Nanobody variants against ribosomal protein uS15

A leucine set among arginines on a helical face was the most distinctive residue of the site studied on uS15, a protein of the bacterial small ribosomal subunit. The binder was a nanobody (VHH) of 119 residues. Nothing was tested at the bench: all structures and all effects on binding came from a model.

Target sequence: MLLKEEKTAVIDANRTHENDTGSPEVQIAILTKRINDLTEHLKVHKNDHHSRRGLLKMVGRRRNLLNYLMKKDIERYRAIIAKLGIRK

Starting nanobody: QVQLQESGGGLVQAGGSLRLSCAASGSISSALLLGWYRQAPGKLRELVAAIVDGDIPFYADSVKGRFTISRDNAKNTVYLQMNSLKAEDTAVYYCNALLRPGGTTYDYWGQGTQVTVSS

Modelled complex:
Amino acid sequence: MLLKEEKTAVIDANRTHENDTGSPEVQIAILTKRINDLTEHLKVHKNDHHSRRGLLKMVGRRRNLLNYLMKKDIERYRAIIAKLGIRK
Amino acid sequence: QVQLQESGGGLVQAGGSLRLSCAASGSISSALLLGWYRQAPGKLRELVAAIVDGDIPFYADSVKGRFTISRDNAKNTVYLQMNSLKAEDTAVYYCNALLRPGGTTYDYWGQGTQVTVSS
Repeated sequence: MLLKEEKTAVIDANRTHENDTGSPEVQIAILTKRINDLTEHLKVHKNDHHSRRGLLKMVGRRRNLLNYLMKKDIERYRAIIAKLGIRK
Repeated sequence: QVQLQESGGGLVQAGGSLRLSCAASGSISSALLLGWYRQAPGKLRELVAAIVDGDIPFYADSVKGRFTISRDNAKNTVYLQMNSLKAEDTAVYYCNALLRPGGTTYDYWGQGTQVTVSS
């Protein structure tokens, strides 16, 4: 789970405009941070099956948002995958 | 870098069975997640089944008891055995691998294989 401060920092870094808190880019960035944090957590807490279920859901949701953005605006898609280091 | 290729999809009657395969171009033995998602027309991609942290399987409620996920690390292949198929299982099925080489998590997907269940 992201701390409120970390979530705000991710939103600020990925805004498409000053008031952007819910765009696909912001949502993808938040999910990317959560996925990375959860994979670190699971290195230590290998038997946390509830967190693994959460990871599986976040992976699917991020792909859905990426697919949505790719269909709507390929240049925004290219920008966010490059910015966040997402492959494919 | 890993590439995933699904196979085994097709047209099948309700109540029938199919076995999907996902061949990986690199090692999947250390994957954090190996799984299958599906996407029906007009719907979002949804989780079907996954192997989490080694050999611990997870299944969506809609497929539990009917589908079995497995893997063969020597062949770098993930399988989905689908039994008692229903019309609502009609979708494109995508293979997914989540790997963490060198501390960065990478999310690999195949191009998908179509499964069509006729009633």

Both chains were numbered sequentially, without an antibody numbering scheme. The leucine was target L56, and in the starting design it was surrounded by binder L33, L47, A50, V52 and F58. The nanobody's framework also met target G60, R63 and N64, while CDR3 reached from target T39 and E40 across to R62 and R87. Each variant was made from the current lead, initially the starting design, and compared with it.

1. S30D, in CDR1, made predicted binding much weaker. Binder S30 had no persistent contact with the target, and the aspartate variant could not be placed on uS15 with confidence. Since no direct interaction was at stake, the contacts did not explain the drop. The change was discarded.

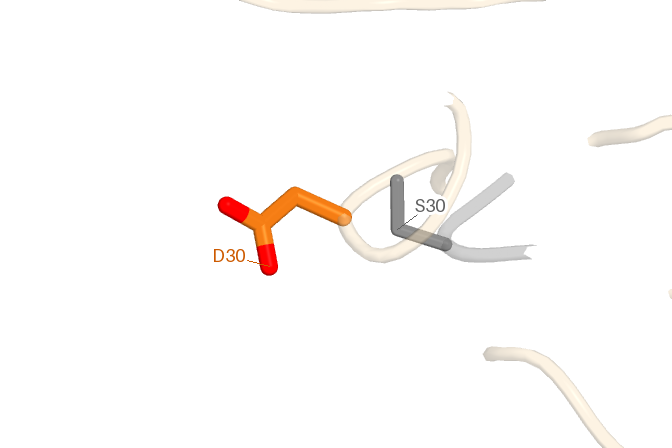
Close-up of S30D with no target residue near enough to draw; in the close-ups the old side chain is gray, the new one orange and target residues blue. Dashes in these pictures mark polar contacts in a single prediction; a bond that most other predictions lack is treated as absent in the text.

2. With T105K, in CDR3, the modelled interaction got far weaker. Binder T105 had formed a hydrogen bond to target T39, whereas the lysine variant had no reliable bound structure. Lysine removed the hydroxyl and added a positive charge to a loop that already carried binder R100, which may have been unfavorable in this background. The threonine stayed.

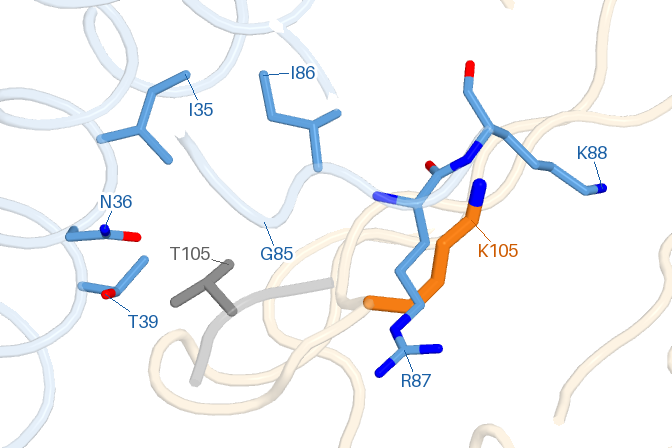
T105K laid onto the earlier design's pose, with target I35, N36, T39 and the G85–K88 stretch.

3. T105S, at the same position, was far inferior by the score. Serine kept a hydroxyl that could in principle bond to target T39, yet no dependable pose emerged. Threonine's methyl group restricts how the side chain turns and may have helped hold this version of the loop in place, although no structure was available to confirm that. The change was dropped.

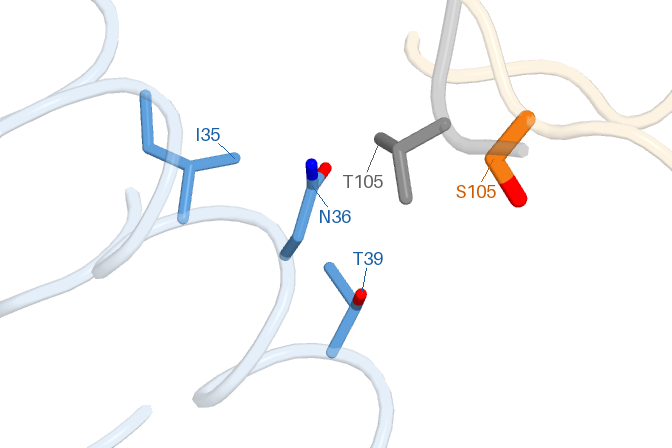
T105S overlaid on the earlier design's pose, beside target I35, N36 and T39.

4. G103A, also in CDR3, was expected to reduce affinity sharply. Binder G103 had only grazed target E40, and with alanine the placement of the nanobody became uncertain. Glycine allows backbone angles that are costly for other residues, so an effect on loop shape seemed more plausible than the loss of so slight a contact. Glycine was retained.

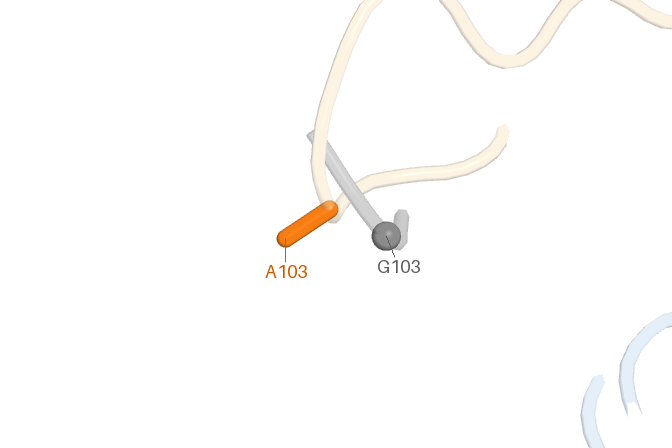
G103A shown on the earlier design's pose, with no target residue close enough to appear.

5. Predicted binding was much weaker with L33R, in CDR1. Binder L33 had rested against target L56, and the arginine variant gave no trustworthy complex. The likely problem was that a charged group replaced a nonpolar one on a hydrophobic patch, where it would have to give up its surrounding water. The starting design remained the current lead.

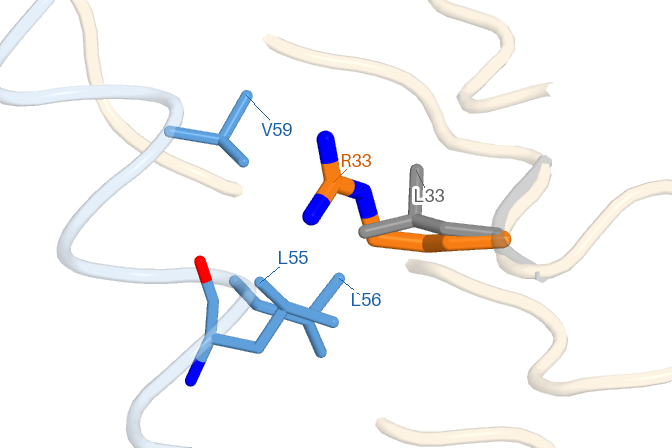
L33R superimposed on the earlier design's pose, near target L55, L56 and V59.

6. I56T, in CDR2, was expected to enhance affinity. Binder I56 had packed against target H49, while T56 instead took part in a backbone hydrogen bond with target R52. Its neighbor, binder D55, also gained a salt bridge to that arginine. The smaller, more polar residue may have let the loop settle against R52, trading a nonpolar contact at the rim for polar ones. This variant became the current lead.

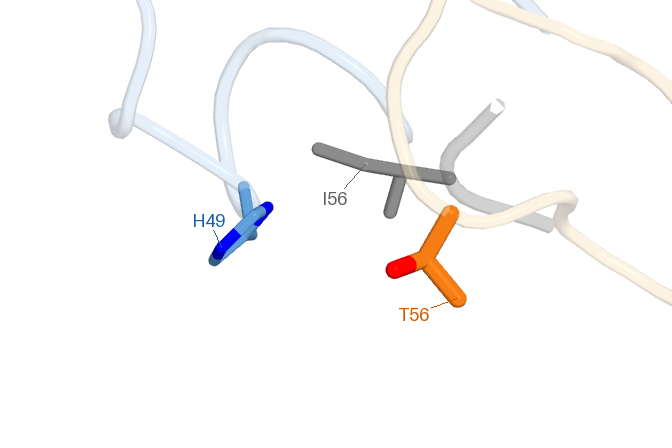
Close-up of I56T beside target H49.

7. The pair F58W, in CDR2, and N96D, at the base of CDR3, was far inferior by the score. Binder F58 had lain against target R53 and L56, and binder N96 had just brushed target V59. The double variant had no well-defined binding mode. Tryptophan might have been too large for its space, or aspartate poorly suited to a spot beside a valine, but the two effects could not be separated. Neither change was kept.

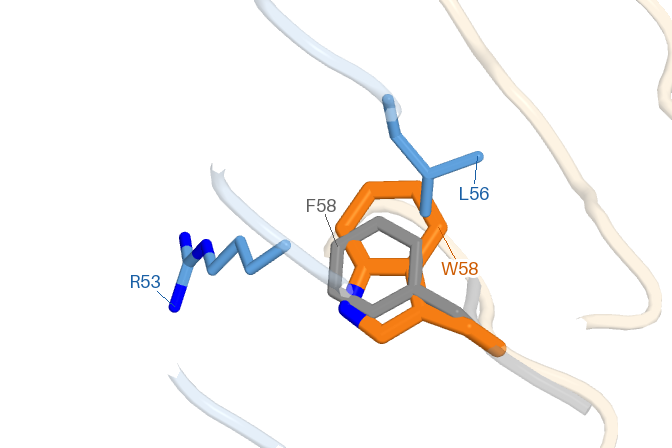
F58W laid onto the earlier design's pose, with target R53 and L56.

8. When A50F and D53Y were made together in CDR2, the modelled interaction got much weaker. Binder A50 had sat directly against target L56, and binder D53 had no lasting target contact. The model found no convincing pose with the two aromatic rings present. Crowding of L56 by phenylalanine was a reasonable guess, though the tyrosine, or the loss of an acid near a basic surface, could also have been responsible. Both changes were set aside.

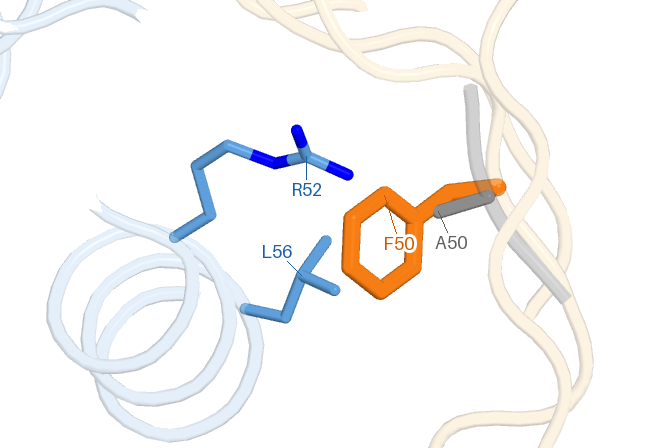
A50F overlaid on the earlier design's pose, next to target R52 and L56.

9. T105K, now made on the lead carrying I56T, was expected to reduce affinity greatly. In this lead, binder T105 formed hydrogen bonds to both target N36 and T39, and the lysine variant could not be positioned reliably. The change in CDR2 had left the CDR3 sequence as it was, including binder R100, so the inference from variant 2 still applied. The current lead was unchanged.

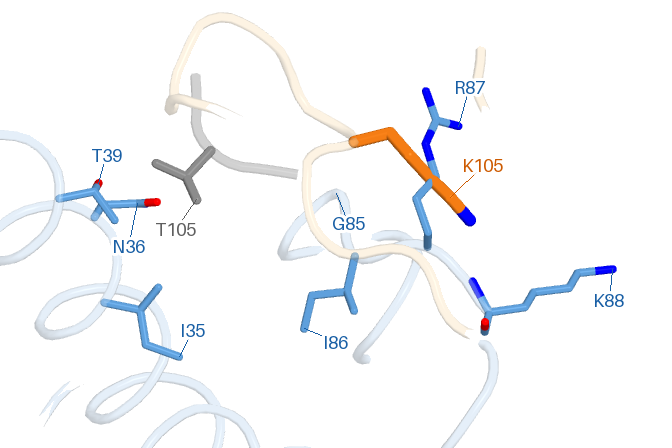
T105K shown on the earlier design's pose, among target I35, N36, T39 and residues G85 to K88.

10. S30D, also made on the I56T lead, left predicted binding about the same. Neither serine nor aspartate held a steady contact with the target, which suited a position outside the interface. The large loss in variant 1 was therefore not a general property of this change, and may have reflected a more fragile starting pose. The change was not carried forward.

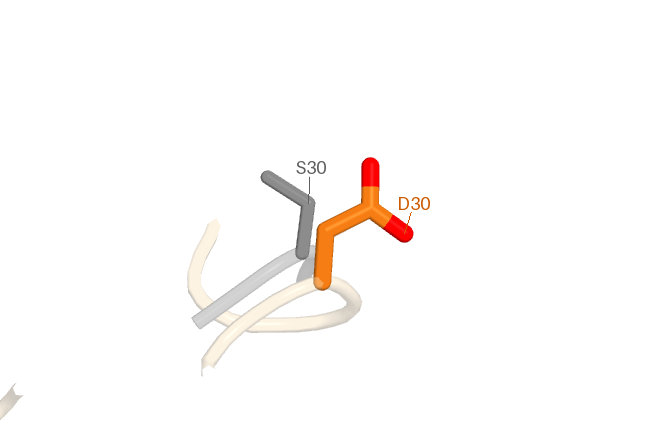
Close-up of S30D, with no target residue within drawing range.

11. L33D, in CDR1, was far inferior by the score. Binder L33 had by now been packing against both target L55 and L56, and the aspartate variant yielded no credible complex. Together with variant 5, this showed that charges of both signs fared badly here. The position appeared to need a nonpolar side chain to cover the leucines, even though the target was basic overall. Leucine was kept.

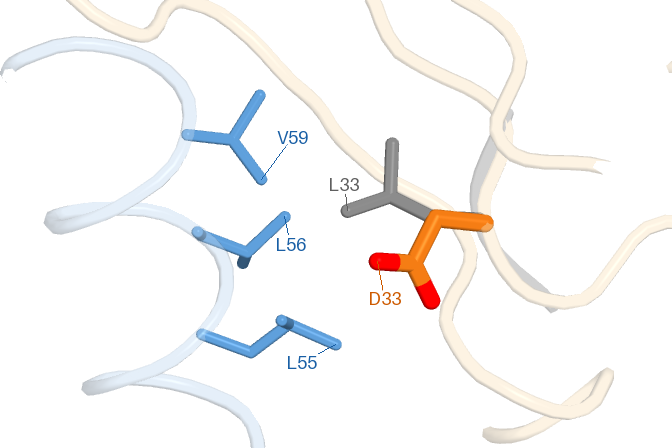
L33D superimposed on the earlier design's pose, facing target L55, L56 and V59.

12. With R100Y, in CDR3, the modelled interaction stayed roughly as strong. Binder R100 had a hydrogen bond to target T39 and a salt bridge with E40, but it also lay near the like charge of target K43. Y100 packed against all three and formed a hydrogen bond to E40. Elsewhere, binder L33 gained contact with target R52 and binder D107 a salt bridge with target R63, while binder R45 was no longer close to R63 and binder F58 lost contact with target L56. The gains and losses seemed to cancel, suggesting that the arginine's salt bridge was replaceable. The change was not adopted.

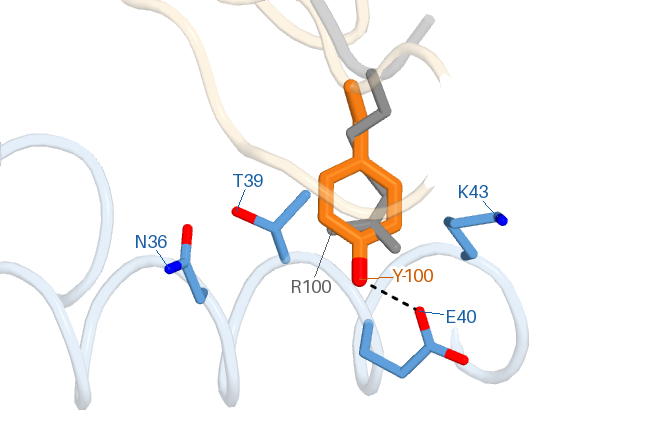
Close-up of R100Y with target N36, T39, E40 and K43.

13. N96T, in CDR3, was expected to leave affinity essentially unchanged. Binder N96 had only a marginal contact with target V59, and T96 had no steady one. Binder D107 gained a salt bridge with target R63, and the like-charge approach of binder R45 to R63 disappeared, but binder D55 lost its salt bridge with target R52. Position 96 itself appeared to contribute little directly, and the current lead stood.

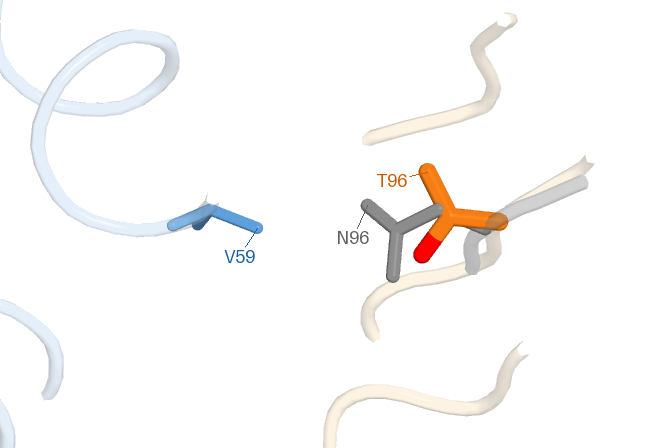
Close-up of N96T beside target V59.

14. F58D, in CDR2, combined with R100E, in CDR3, made predicted binding stronger. Binder F58 had packed against target R53 and L56, whereas D58 packed against R52 and L56, placing an acid by the arginines. At binder position 100 the charge relationships were reversed: arginine had paired with target E40 and sat near K43, while glutamate paired with K43 and sat near E40. The salt bridge from binder D55 to target R52 and the hydrogen bond from binder T105 to target N36 were lost. A more negative nanobody plausibly suited this basic surface, but neither change could be credited alone. Both were carried into the new lead.

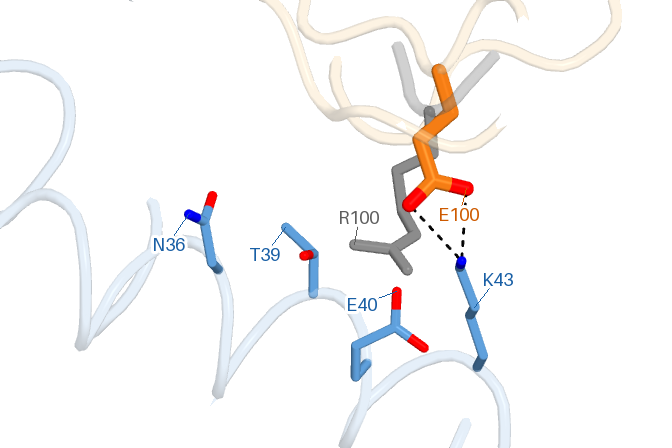
Close-up of R100E with target N36, T39, E40 and K43.

15. T105K, made on the lead that now included D58 and E100, was superior by the score. Binder T105 had been left with only light contact to target N36 and T39. K105 packed against N36, T39 and E40 and formed a salt bridge with E40, despite lying near target K43. Binder Y106 also gained packing against target K88, and binder D107 a backbone-to-backbone hydrogen bond with target I86. The contrast with variants 2 and 9 suggested that the context had shifted: threonine had no hydrogen bonds left to lose, and with R100 gone, E40 was free to pair with lysine. That remained an inference, since F58D had arrived alongside R100E. This variant became the current lead.

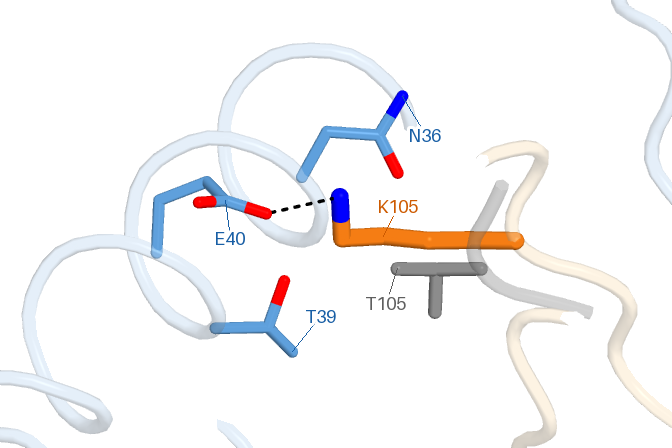
Close-up of T105K with target N36, T39 and E40.

16. With D107K, in CDR3, the modelled interaction got far weaker. Binder D107 had held a salt bridge with target R62 as well as the backbone bond to target I86, and the lysine variant had no secure pose. Reversing the charge probably turned attraction to R62 into repulsion, in a region that also contained target R63 and R87. The change was discarded.

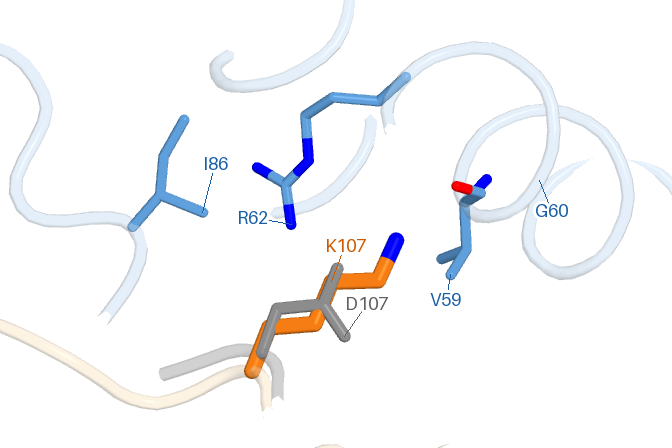
D107K laid onto the earlier design's pose, with target V59, G60, R62 and I86.

The best design overall was variant 15, carrying I56T, F58D, R100E and T105K. It was far superior to the starting design by the score, and its interface was predicted with confidence.

Final nanobody: QVQLQESGGGLVQAGGSLRLSCAASGSISSALLLGWYRQAPGKLRELVAAIVDGDTPDYADSVKGRFTISRDNAKNTVYLQMNSLKAEDTAVYYCNALLEPGGTKYDYWGQGTQVTVSS

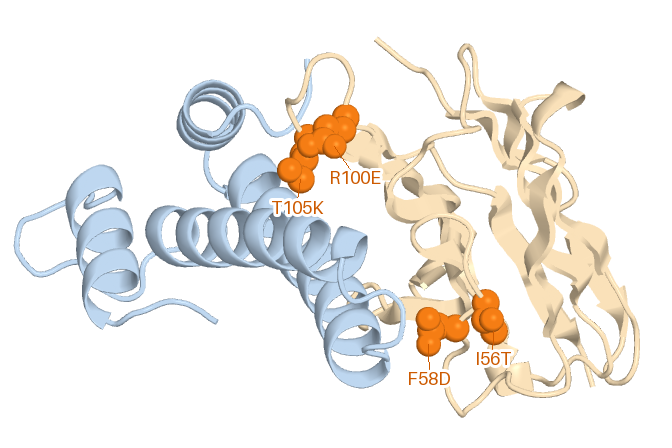
The whole final complex, with the target pale blue, the binder pale orange and the side chains that differ from the start as orange spheres.

For this target, the predictions favored a nonpolar center with matched charges around it. Binder L33, L47, A50 and V52 covered target L56, with L33 also reaching L55. Binder Y37 formed a hydrogen bond to the backbone of L56, and binder W109 packed against target V59 and R63. Of these binder positions, only 33 was varied alone, and it accepted neither arginine nor aspartate.

Around that center, the preferred design set acids against the target's basic residues: binder D53 with target K46, binder D58 with target R52, binder E100 with target K43, and binder D107 with target R62. Lysine at binder position 105 paired with target E40, but was favored only once D58 and E100 were present. Threonine was preferred to isoleucine at binder position 56, and binder Y106 and Y108 supplied aromatic packing against the target's C-terminal loop around R87.

The predictions argued against a charge at binder position 33, a positive charge at 107 and the replacement of G103 with alanine. They also disfavored added aromatic bulk in CDR2, although this was tried only in paired changes, and they showed no benefit from the changes made at binder positions 30 and 96.